Designing a helical minibinder against a DUF1573 domain-containing protein

A binding site made mostly of loops offers little regular structure for a helix to lie against. This one also mixes prolines and other nonpolar residues with asparagines, glutamates and lysines, so a binder has to cover greasy patches without stranding the polar and charged groups between them. The target is a DUF1573 domain-containing protein from Bacteroidota, and the sequence shown may be only one domain of it.

Target sequence: MMKSILVTLALMLTVTAVSAQEVSQKKEMDEKMNGPSITFKTVLHEYGDIYKGGDGTFNFVFTNTGNEPLILSKPRSSCGCTVPSWPKEPILPGEDSKIKVTYNTSKIGAFNKTVTVYSNAKNKASIVLRIKGKVVAKPAEALPEKKTSTGAAPINK

The starting design is a 67-residue minibinder with two helices joined by a short loop: DEFEEEVRKFFKAMEYVIRKQEEIIERARRRGSATEAELRRFRRLARFMRMIMEDLGELIREYLRQQ

Here is the predicted structure of the unmutated complex.
Amino acid sequence: MMKSILVTLALMLTVTAVSAQEVSQKKEMDEKMNGPSITFKTVLHEYGDIYKGGDGTFNFVFTNTGNEPLILSKPRSSCGCTVPSWPKEPILPGEDSKIKVTYNTSKIGAFNKTVTVYSNAKNKASIVLRIKGKVVAKPAEALPEKKTSTGAAPINK
Amino acid sequence: DEFEEEVRKFFKAMEYVIRKQEEIIERARRRGSATEAELRRFRRLARFMRMIMEDLGELIREYLRQQ
């Protein structure tokens, strides 16, 4: 009677242990593939020419290509003239979001600036986004002062 | 409208985390034990929940300051 109970308990324990062991190995393999992953559609934006005071905004679209929530930290920009805005909410697996970058177009000249994006992504802890362009004067500001009542032929531009 | 949409996304993320933790618990219950990998994932999900709650709290405080 006592030996029969012990054999029954031992059989139940061995069956349970084998089942748990097999499932554990499968779970470990699945977990090794896993984590948040960030994938940007593009990491470089070229504005071309922008008029002084013009709209210097661009959205860098990305996807959480992983299987866990993606959480971003505050980005760093290469200068105060480049202001990033980022989603504070978690980005679920398969969802898209964006980093909005605004360049201050108050100064004339070429620019080449970066924003570093930080996250809990397993594929990349940080990603560098780049914006390039040139701020130019508006046509009216670039042209000589025009005296319409006394001037020469009309300006073609 | 924008505030409501943002809050909804936070709750959607919280529901996701809870669902994944429940899946781990149910599998462990049926098996009779939890694996080390399952325990690590459960702890990661708990950290996500804490971060989500902290960020949601900041969102709400900012909204209330603007009212």
């Amino acid at each position: 009677m006592m030996k029969s109970i012990l054999v029954t308990l031992a059989l139940m324990l061995t069956v349970t242990a084998v089942s748990a062991q097999e499932v554990s190995q499968k779970k470990e393999m699945d977990e090794k593939m896993n984590g948040p992953s960030i994938t940007f559609k593009t990491v470089l934006h070229e504005y071309g020419d922008i008029y002084k005071g013009g709209d210097g905004t661009f959205n860098f679209v990305f996807t959480n290509t992983g299987n866990e929530p993606l959480i971003l930290s505050k980005p760093r920009s290469s200068c105060g003239c480049t202001v990033p805005s980022w989603p504070k909410e978690p980005i679920l697996p398969g969802e898209d979001s964006k980093i909005k970058v605004t360049y201050n177009t108050s100064k004339i000249g070429a620019f080449n600036k970066t924003v570093t994006v930080y996250s809990n992504a397993k594929n990349k802890a940080s990603i560098v986004l780049r914006i390039k362009g040139k701020v130019v004067a508006k046509p009216a500001e670039a042209l000589p002062e025009k005296k319409t009542s006394t001037g020469a032929a009309p300006i073609n531009k | 409208d924008e505030f409501e949409e943002e809050v909804r996304k936070f709750f959607k993320a919280m529901e996701y985390v809870i669902r994944k933790q429940e899946e781990i618990i149910e599998r462990a219950r049926r098996r009779g034990s939890a694996t080390e990998a399952e325990l690590r994932r459960f702890r990661r999900l708990a950290r996500f929940m804490r971060m989500i709650m902290e960020d949601l709290g900041e969102l709400i405080r900012e909204y209330l300051r603007q009212q």

All structures and outcomes here come from computational prediction and assessment of the interface, and none is measured. Each variant is built on, and compared with, the best design so far, called the parent sequence. Mutations are always in the binder. The first parent sequence is the starting design, which has no reliably predicted position on the target.

The p.Arg31Phe+p.Asp55Ser variant is predicted to bind the target worse than the parent sequence. It replaces a positive charge in the first helix with an aromatic ring and a negative charge in the second with a small hydroxyl side chain. Neither design docks convincingly, so contacts cannot explain the decline, and the mutations are dropped.

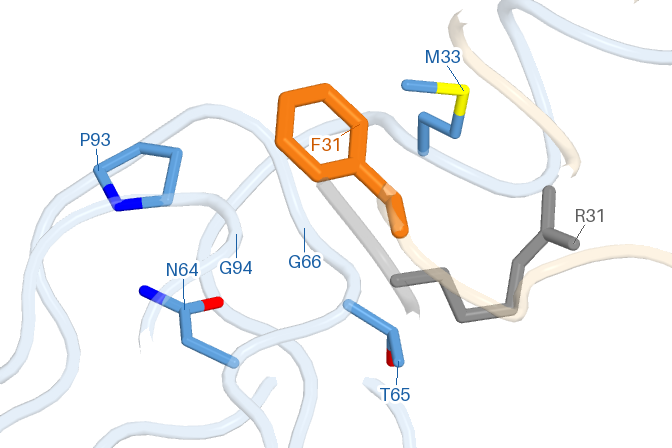
Close-up of p.Arg31Phe near target Met33, Thr65 and Pro93, with the old side chain in gray, the new one in orange and target residues in blue. Each close-up shows one of several predicted models, with close polar atoms joined by dashes; the text goes by what most predictions agree on, which may be fewer bonds.

If p.Arg31His+p.Asp55Asn is tested, it is expected to come out behind the parent sequence. The same positions now receive polar, largely uncharged residues, and the binder's placement remains uncertain. Both pairs remove the two charges together, so neither reveals which position matters.

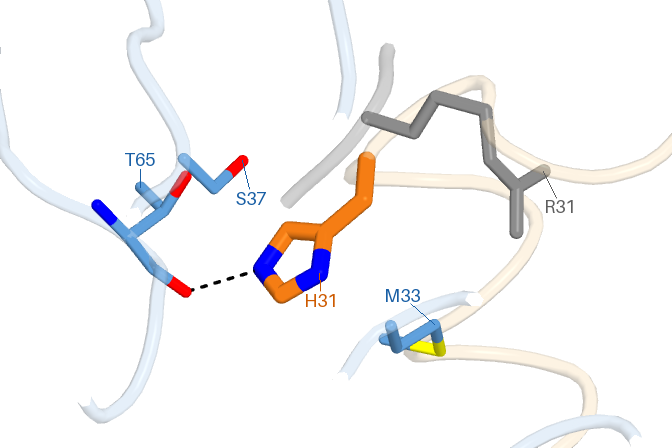
Close-up of p.Arg31His with target Met33, Ser37 and Thr65.

Variant p.Phe10Val gives a predicted loss of affinity. Valine has less nonpolar surface than phenylalanine, and its branching near the backbone suits a helix less well. Either could be costly in the first helix, but there is no dependable model of the complex to check against. Phe10 stays.

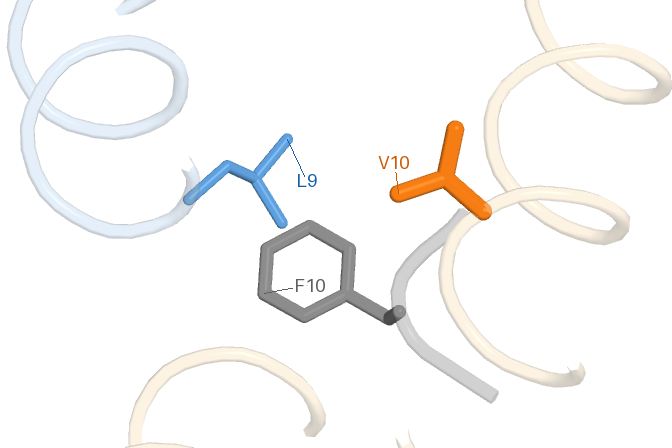
Close-up of p.Phe10Val with target Leu9.

The p.Lys9Asn+p.Tyr16Asp variant is predicted to bind less well. It removes a positive charge and an aromatic ring from the first helix and introduces short polar residues that are poor helix formers. The binder still finds no clear site, so the cause is unresolved and the starting design remains the parent sequence.

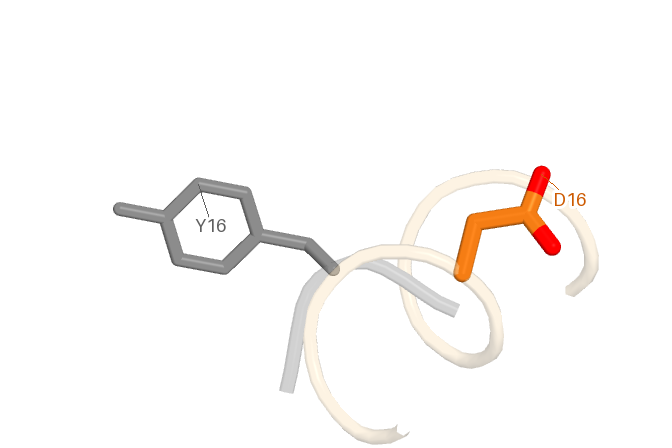
Close-up of p.Tyr16Asp, with no target residue near enough to be drawn.

On testing, p.Phe48Tyr is expected to finish far ahead of the parent sequence. Adding a hydroxyl to this ring in the second helix gives the binder a well-defined position. Tyr48 hydrogen-bonds to target Glu68 and rests against target Glu68, Pro69 and Ile71. A plausible reading is that tyrosine suits this mixed surface, with a ring for the nonpolar atoms and a polar tip for the groups beside them. This variant becomes the parent sequence.

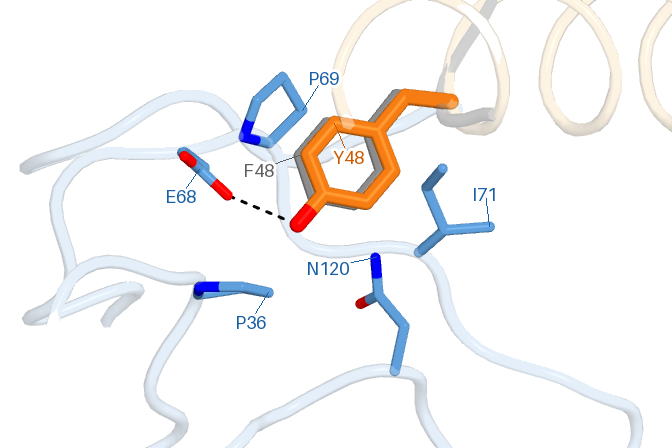
Close-up of p.Phe48Tyr with target Pro36, Glu68, Pro69, Ile71 and Asn120.

For p.Glu6Arg+p.Glu23Lys, the prediction is a gain in affinity. In the first helix, Glu6 sits close to target Glu89, where the like charges repel, whereas Arg6 lies along that glutamate and forms a salt bridge with it. Position 23 makes no lasting contact in either form. The charge reversal at position 6 is the more obvious explanation, although the pair is not separated.

The binder also shifts, and its Arg41 comes to rest on target Asn34. Binder Lys9 loses its salt bridge with target Glu89, Lys12 eases off target Leu92, and Tyr48 gives up its hydrogen bond to target Glu68, so that particular bond appears dispensable. Both mutations join p.Phe48Tyr in the parent sequence.

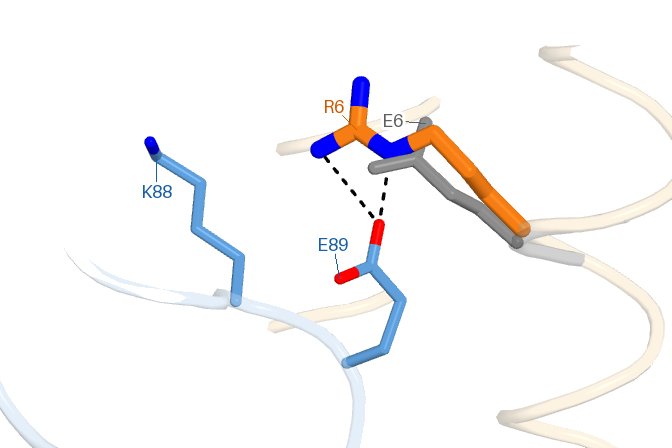
Close-up of p.Glu6Arg with target Lys88 and Glu89.

The p.Phe10Leu+p.Leu64Ala variant is predicted to bind far worse. In the parent sequence, Phe10 lies against target Glu89 and Pro90, while Leu64 in the second helix stays clear of the target. With both side chains reduced, the complex is no longer well defined. Aromatic rings pack well on proline, which makes the loss of Phe10 a reasonable suspect, but Ala64 could also weaken the packing between the helices. Neither mutation is kept.

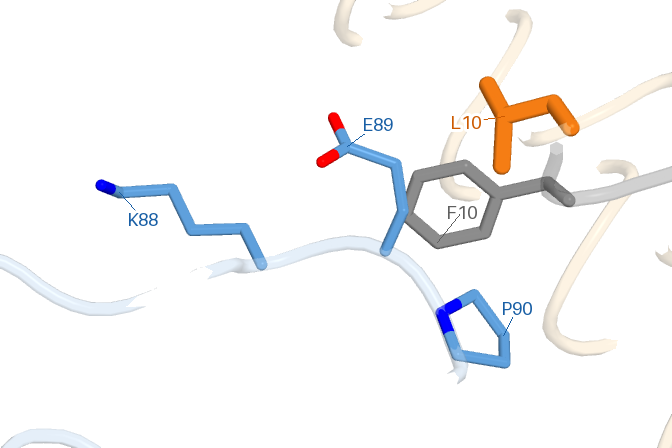
Close-up of p.Phe10Leu with target Lys88, Glu89 and Pro90.

If p.Lys12Arg is tested, it is expected to come out level with the parent sequence. Lysine and arginine both only graze target Leu92, consistent with a position at the rim of the interface that accepts either long, positive side chain. A salt bridge appears elsewhere, between binder Arg40 and target Glu31, without a net benefit. The parent sequence is unchanged.

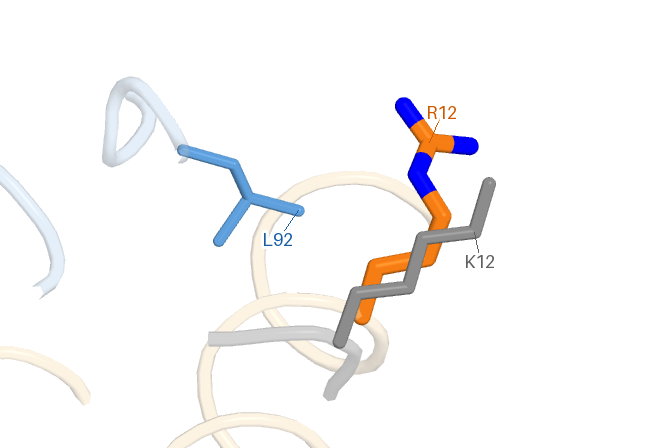
Close-up of p.Lys12Arg with target Leu92.

Variant p.Tyr16Phe gives a large predicted loss of affinity. Tyr16, in the first helix, hydrogen-bonds to the backbone of target Asn67 and fits against target Asn67, Pro69 and Pro93. Phenylalanine keeps the ring but lacks the hydroxyl, and the binder can no longer be placed with confidence. The hydroxyl probably fixes the ring in place, since loops leave backbone groups available for hydrogen bonding. Tyr16 is retained.

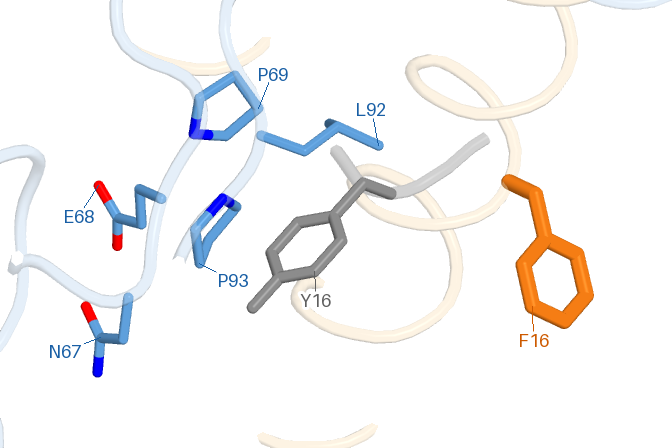
Close-up of p.Tyr16Phe with target Asn67, Glu68, Pro69, Leu92 and Pro93.

The p.Glu36Pro variant is predicted to bind about as well as the parent sequence. Neither residue holds a contact with the target, although the binder moves. Position 36 lies at the beginning of the second helix, where proline is generally tolerated because its missing backbone NH is not needed for a helical hydrogen bond. The mutation is not adopted.

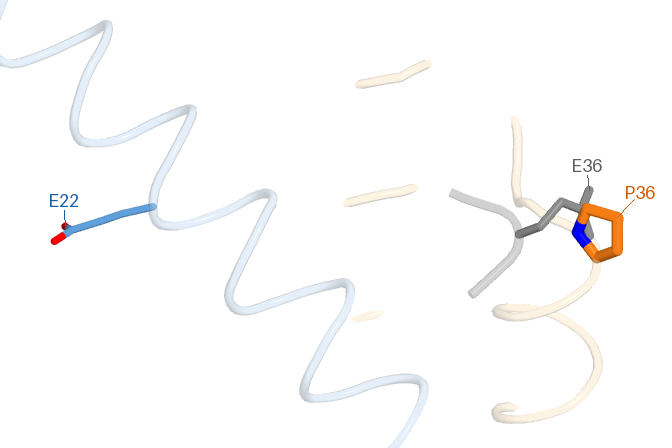
Close-up of p.Glu36Pro with target Glu22.

On testing, p.Phe3Lys is expected to fall far behind the parent sequence. Phe3, near the start of the first helix, has no persistent contact with the target, yet the variant loses its defined binding position. The contacts do not explain this. The ring may help hold the binder's helices together, a role that lysine would fill poorly.

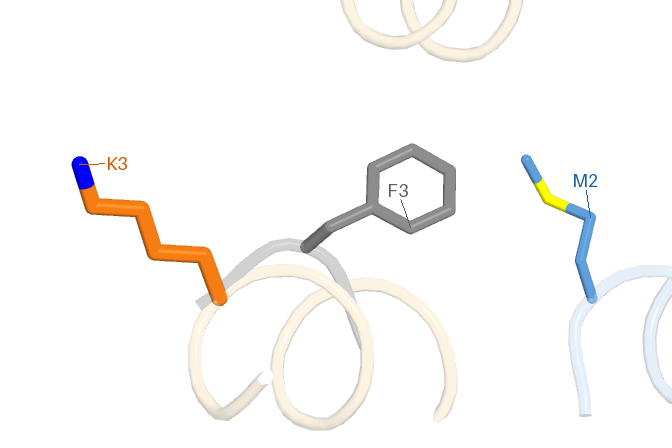
Close-up of p.Phe3Lys with target Met2.

For p.Asp55Glu, the prediction is a large drop in affinity. Asp55, in the second helix, brushes target Ile71, Leu72 and Lys88. Glutamate has the same charge and an extra methylene, and in the shifted complex it only skims Lys88. The longer side chain may fit this edge poorly, although such light contacts hardly account for the size of the effect. Asp55 stays.

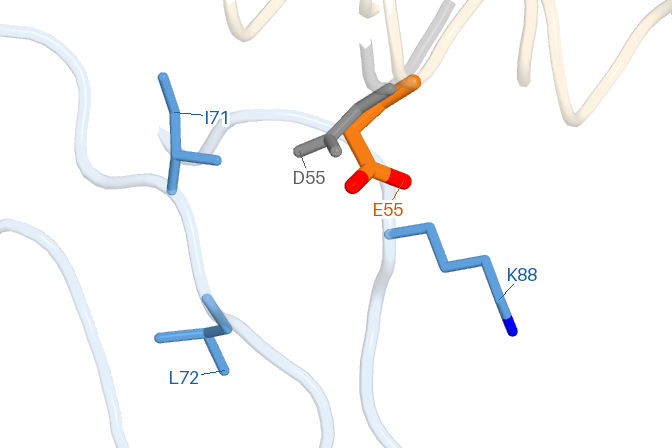
Close-up of p.Asp55Glu with target Ile71, Leu72 and Lys88.

The p.Gln21Ala variant is predicted to bind much worse. Neither side chain at this position in the first helix engages the target consistently, but the binder settles differently. Alanine favors helices, so a role for glutamine in the binder's own packing or hydrogen bonding seems more likely than a loss of helicity. The interface offers no direct explanation, and the mutation is discarded.

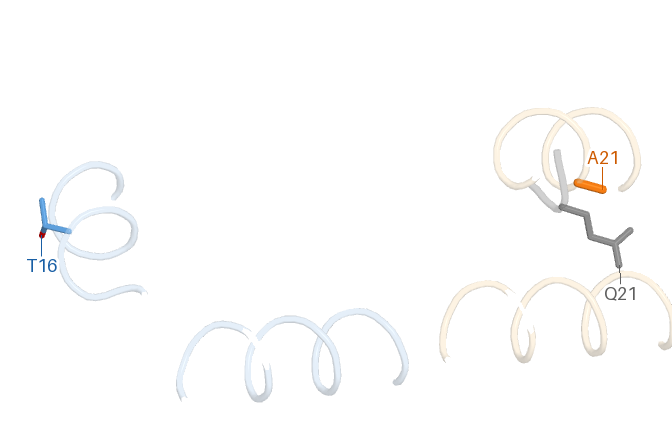
Close-up of p.Gln21Ala with target Thr16.

If p.Arg40His is tested, it is expected to come out far behind the parent sequence. Arg40, in the second helix, only just reaches target Glu31, and with histidine the docking becomes uncertain. Histidine is shorter and mostly neutral, so it may forfeit an attraction to the glutamate that acts without close packing. The light contact alone does not explain so large a change.

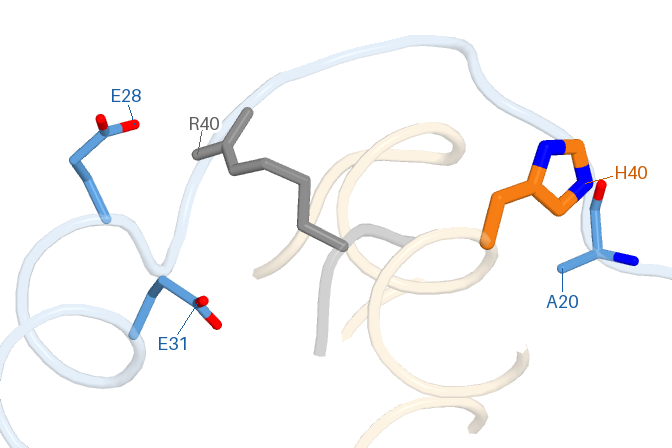
Close-up of p.Arg40His with target Ala20, Glu28 and Glu31.

Variant p.Phe11Arg+p.Ala37Asp gives a predicted loss of affinity. Ala37, early in the second helix, sits against target Glu31, whereas Asp37 loses that contact and the binder moves. Repulsion between the carboxylates is a plausible cause. Position 11 is off the interface before and after, but replacing its ring with a charge could disturb the first helix's packing, so the loss cannot be assigned to either mutation. Both are dropped.

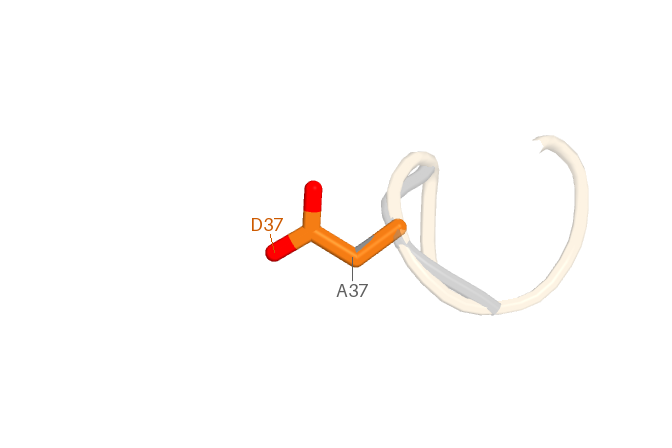
Close-up of p.Ala37Asp, with no target residue within drawing range.

The p.Met14Val+p.Tyr48Thr variant is predicted to bind about the same as the parent sequence. Tyr48 at this stage lies against target Pro36, Glu68 and Asn120. Thr48 trades that packing for a hydrogen bond to Asn120, and binder Lys12 closes onto target Leu92. Position 14, in the first helix, makes no stable contact either way. Tyrosine and threonine share a hydroxyl that the original phenylalanine lacks, which suggests that a polar group matters more here than a ring, though Val14 may contribute. With no clear gain, the parent sequence stands.

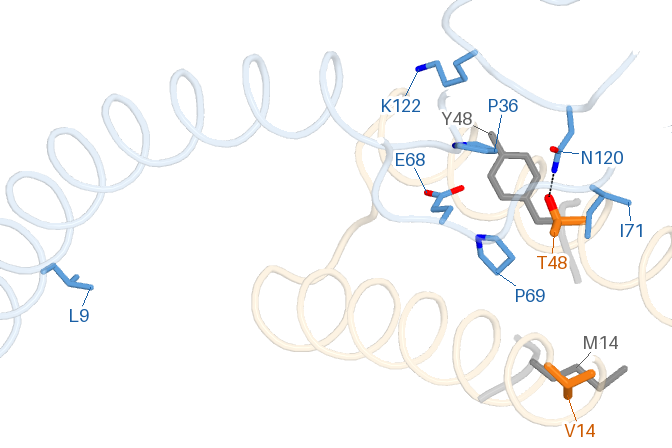
Close-up of p.Met14Val+p.Tyr48Thr with target residues including Pro36, Glu68, Ile71 and Asn120.

On testing, p.Phe11Leu+p.Arg44Phe is expected to trail the parent sequence by a wide margin. Arg44, in the second helix, forms a salt bridge with target Glu68 while lying near the like charge of target Lys122. Phenylalanine can neither pair with the one nor repel the other, and no reliable complex emerges. The salt bridge may be worth more than the repulsion costs. However, this variant again replaces Phe11, which is away from the target and may support the fold, so the cause remains open.

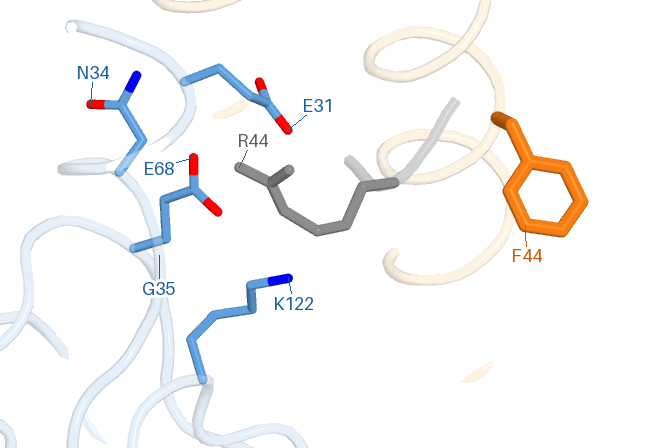
Close-up of p.Arg44Phe with target Glu31, Asn34, Gly35, Glu68 and Lys122.

For p.Phe10Tyr+p.Ser33Gly, the prediction is a loss of affinity. Tyr10 covers target Glu89 and Pro90 as phenylalanine does, and position 33, in the connecting loop, stays off the target. The binder nevertheless shifts. Its Lys12 gains packing on target Leu92 and a salt bridge with target Glu95, and its Arg41 hydrogen-bonds to the backbone of target Asn67. In exchange, binder Val17, Leu45 and Tyr48 lose their packing on target Pro69, Glu68 and Pro36, respectively. The peripheral gains apparently do not repay these central losses, and the pair is not kept.

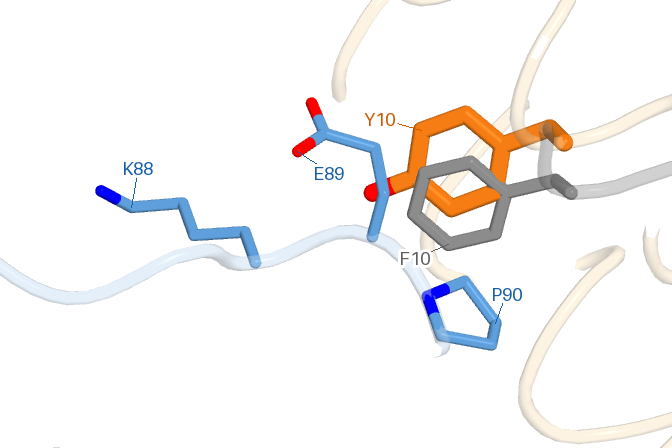
Close-up of p.Phe10Tyr with target Lys88, Glu89 and Pro90.

The p.Ser33Gly variant is predicted to bind about as well as the parent sequence. The loop residue still has no regular contact with the target, and the only addition is binder Lys12 leaning on target Leu92. Because glycine alone is tolerated, the preceding loss most likely traces to Tyr10, whose hydroxyl may push the binder out of its preferred position. Ser33 is retained.

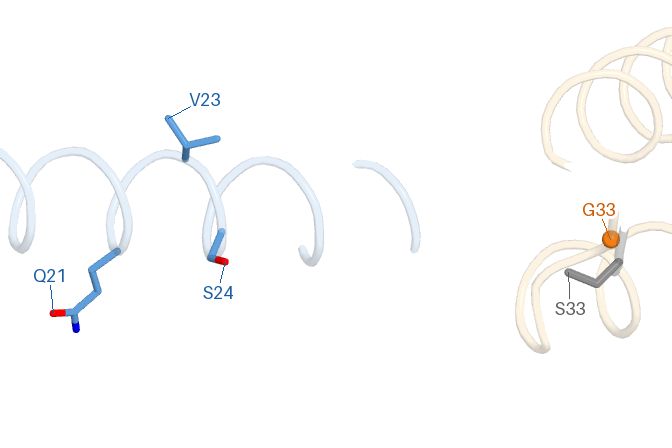
Close-up of p.Ser33Gly with target Gln21, Val23 and Ser24.

The best design overall is p.Glu6Arg+p.Glu23Lys+p.Phe48Tyr, which has a confidently modelled interface and is predicted to bind far better than the starting design.

Final sequence: DEFEERVRKFFKAMEYVIRKQEKIIERARRRGSATEAELRRFRRLARYMRMIMEDLGELIREYLRQQ

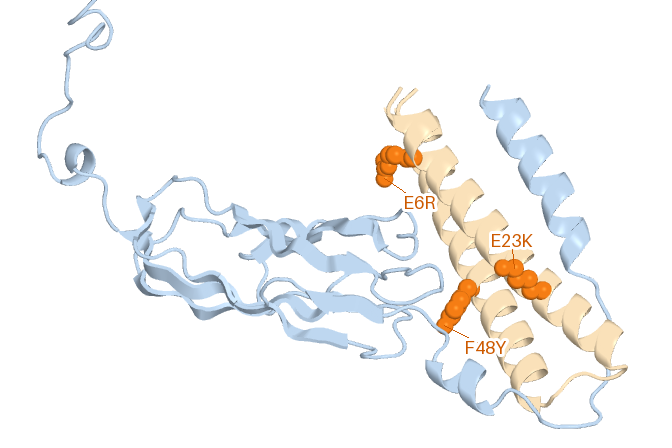
The whole final complex, with the target in pale blue, the binder in pale orange and the side chains that differ from the start as orange spheres.

The predictions favor a binder that lays nonpolar side chains over the target's prolines and Ile71. In the first helix, Phe10 covers target Glu89 and Pro90, Ala13 meets Pro69 and Pro90, and Val17 meets Pro69. In the second, Met51 and Ile52 cover target Ile71, with Ile52 also reaching Pro90, and Leu45 lies on Glu68. Of these positions only 10 is varied, and no variant replacing its phenylalanine does as well. Hydroxyls are favored at specific points: tyrosine at 16 for the backbone of target Asn67, and tyrosine, or possibly threonine, at 48 near target Glu68 and Asn120.

Around this core, the predictions favor long, positive side chains facing the target's glutamates: Arg6 beside Glu89, with Lys9 packing there too, Arg41 and Arg44 paired with Glu68, and Arg40 near Glu31. They argue against acidic residues opposite those glutamates at binder positions 6 and 37, although both observations come from paired mutations, and against removing the hydroxyl at 16 or lengthening Asp55. The modelled binder tolerates the changes tried at 12, 33 and 36, but Phe3 and Gln21, and possibly Phe11, are best preserved even though they hold no contact with the target.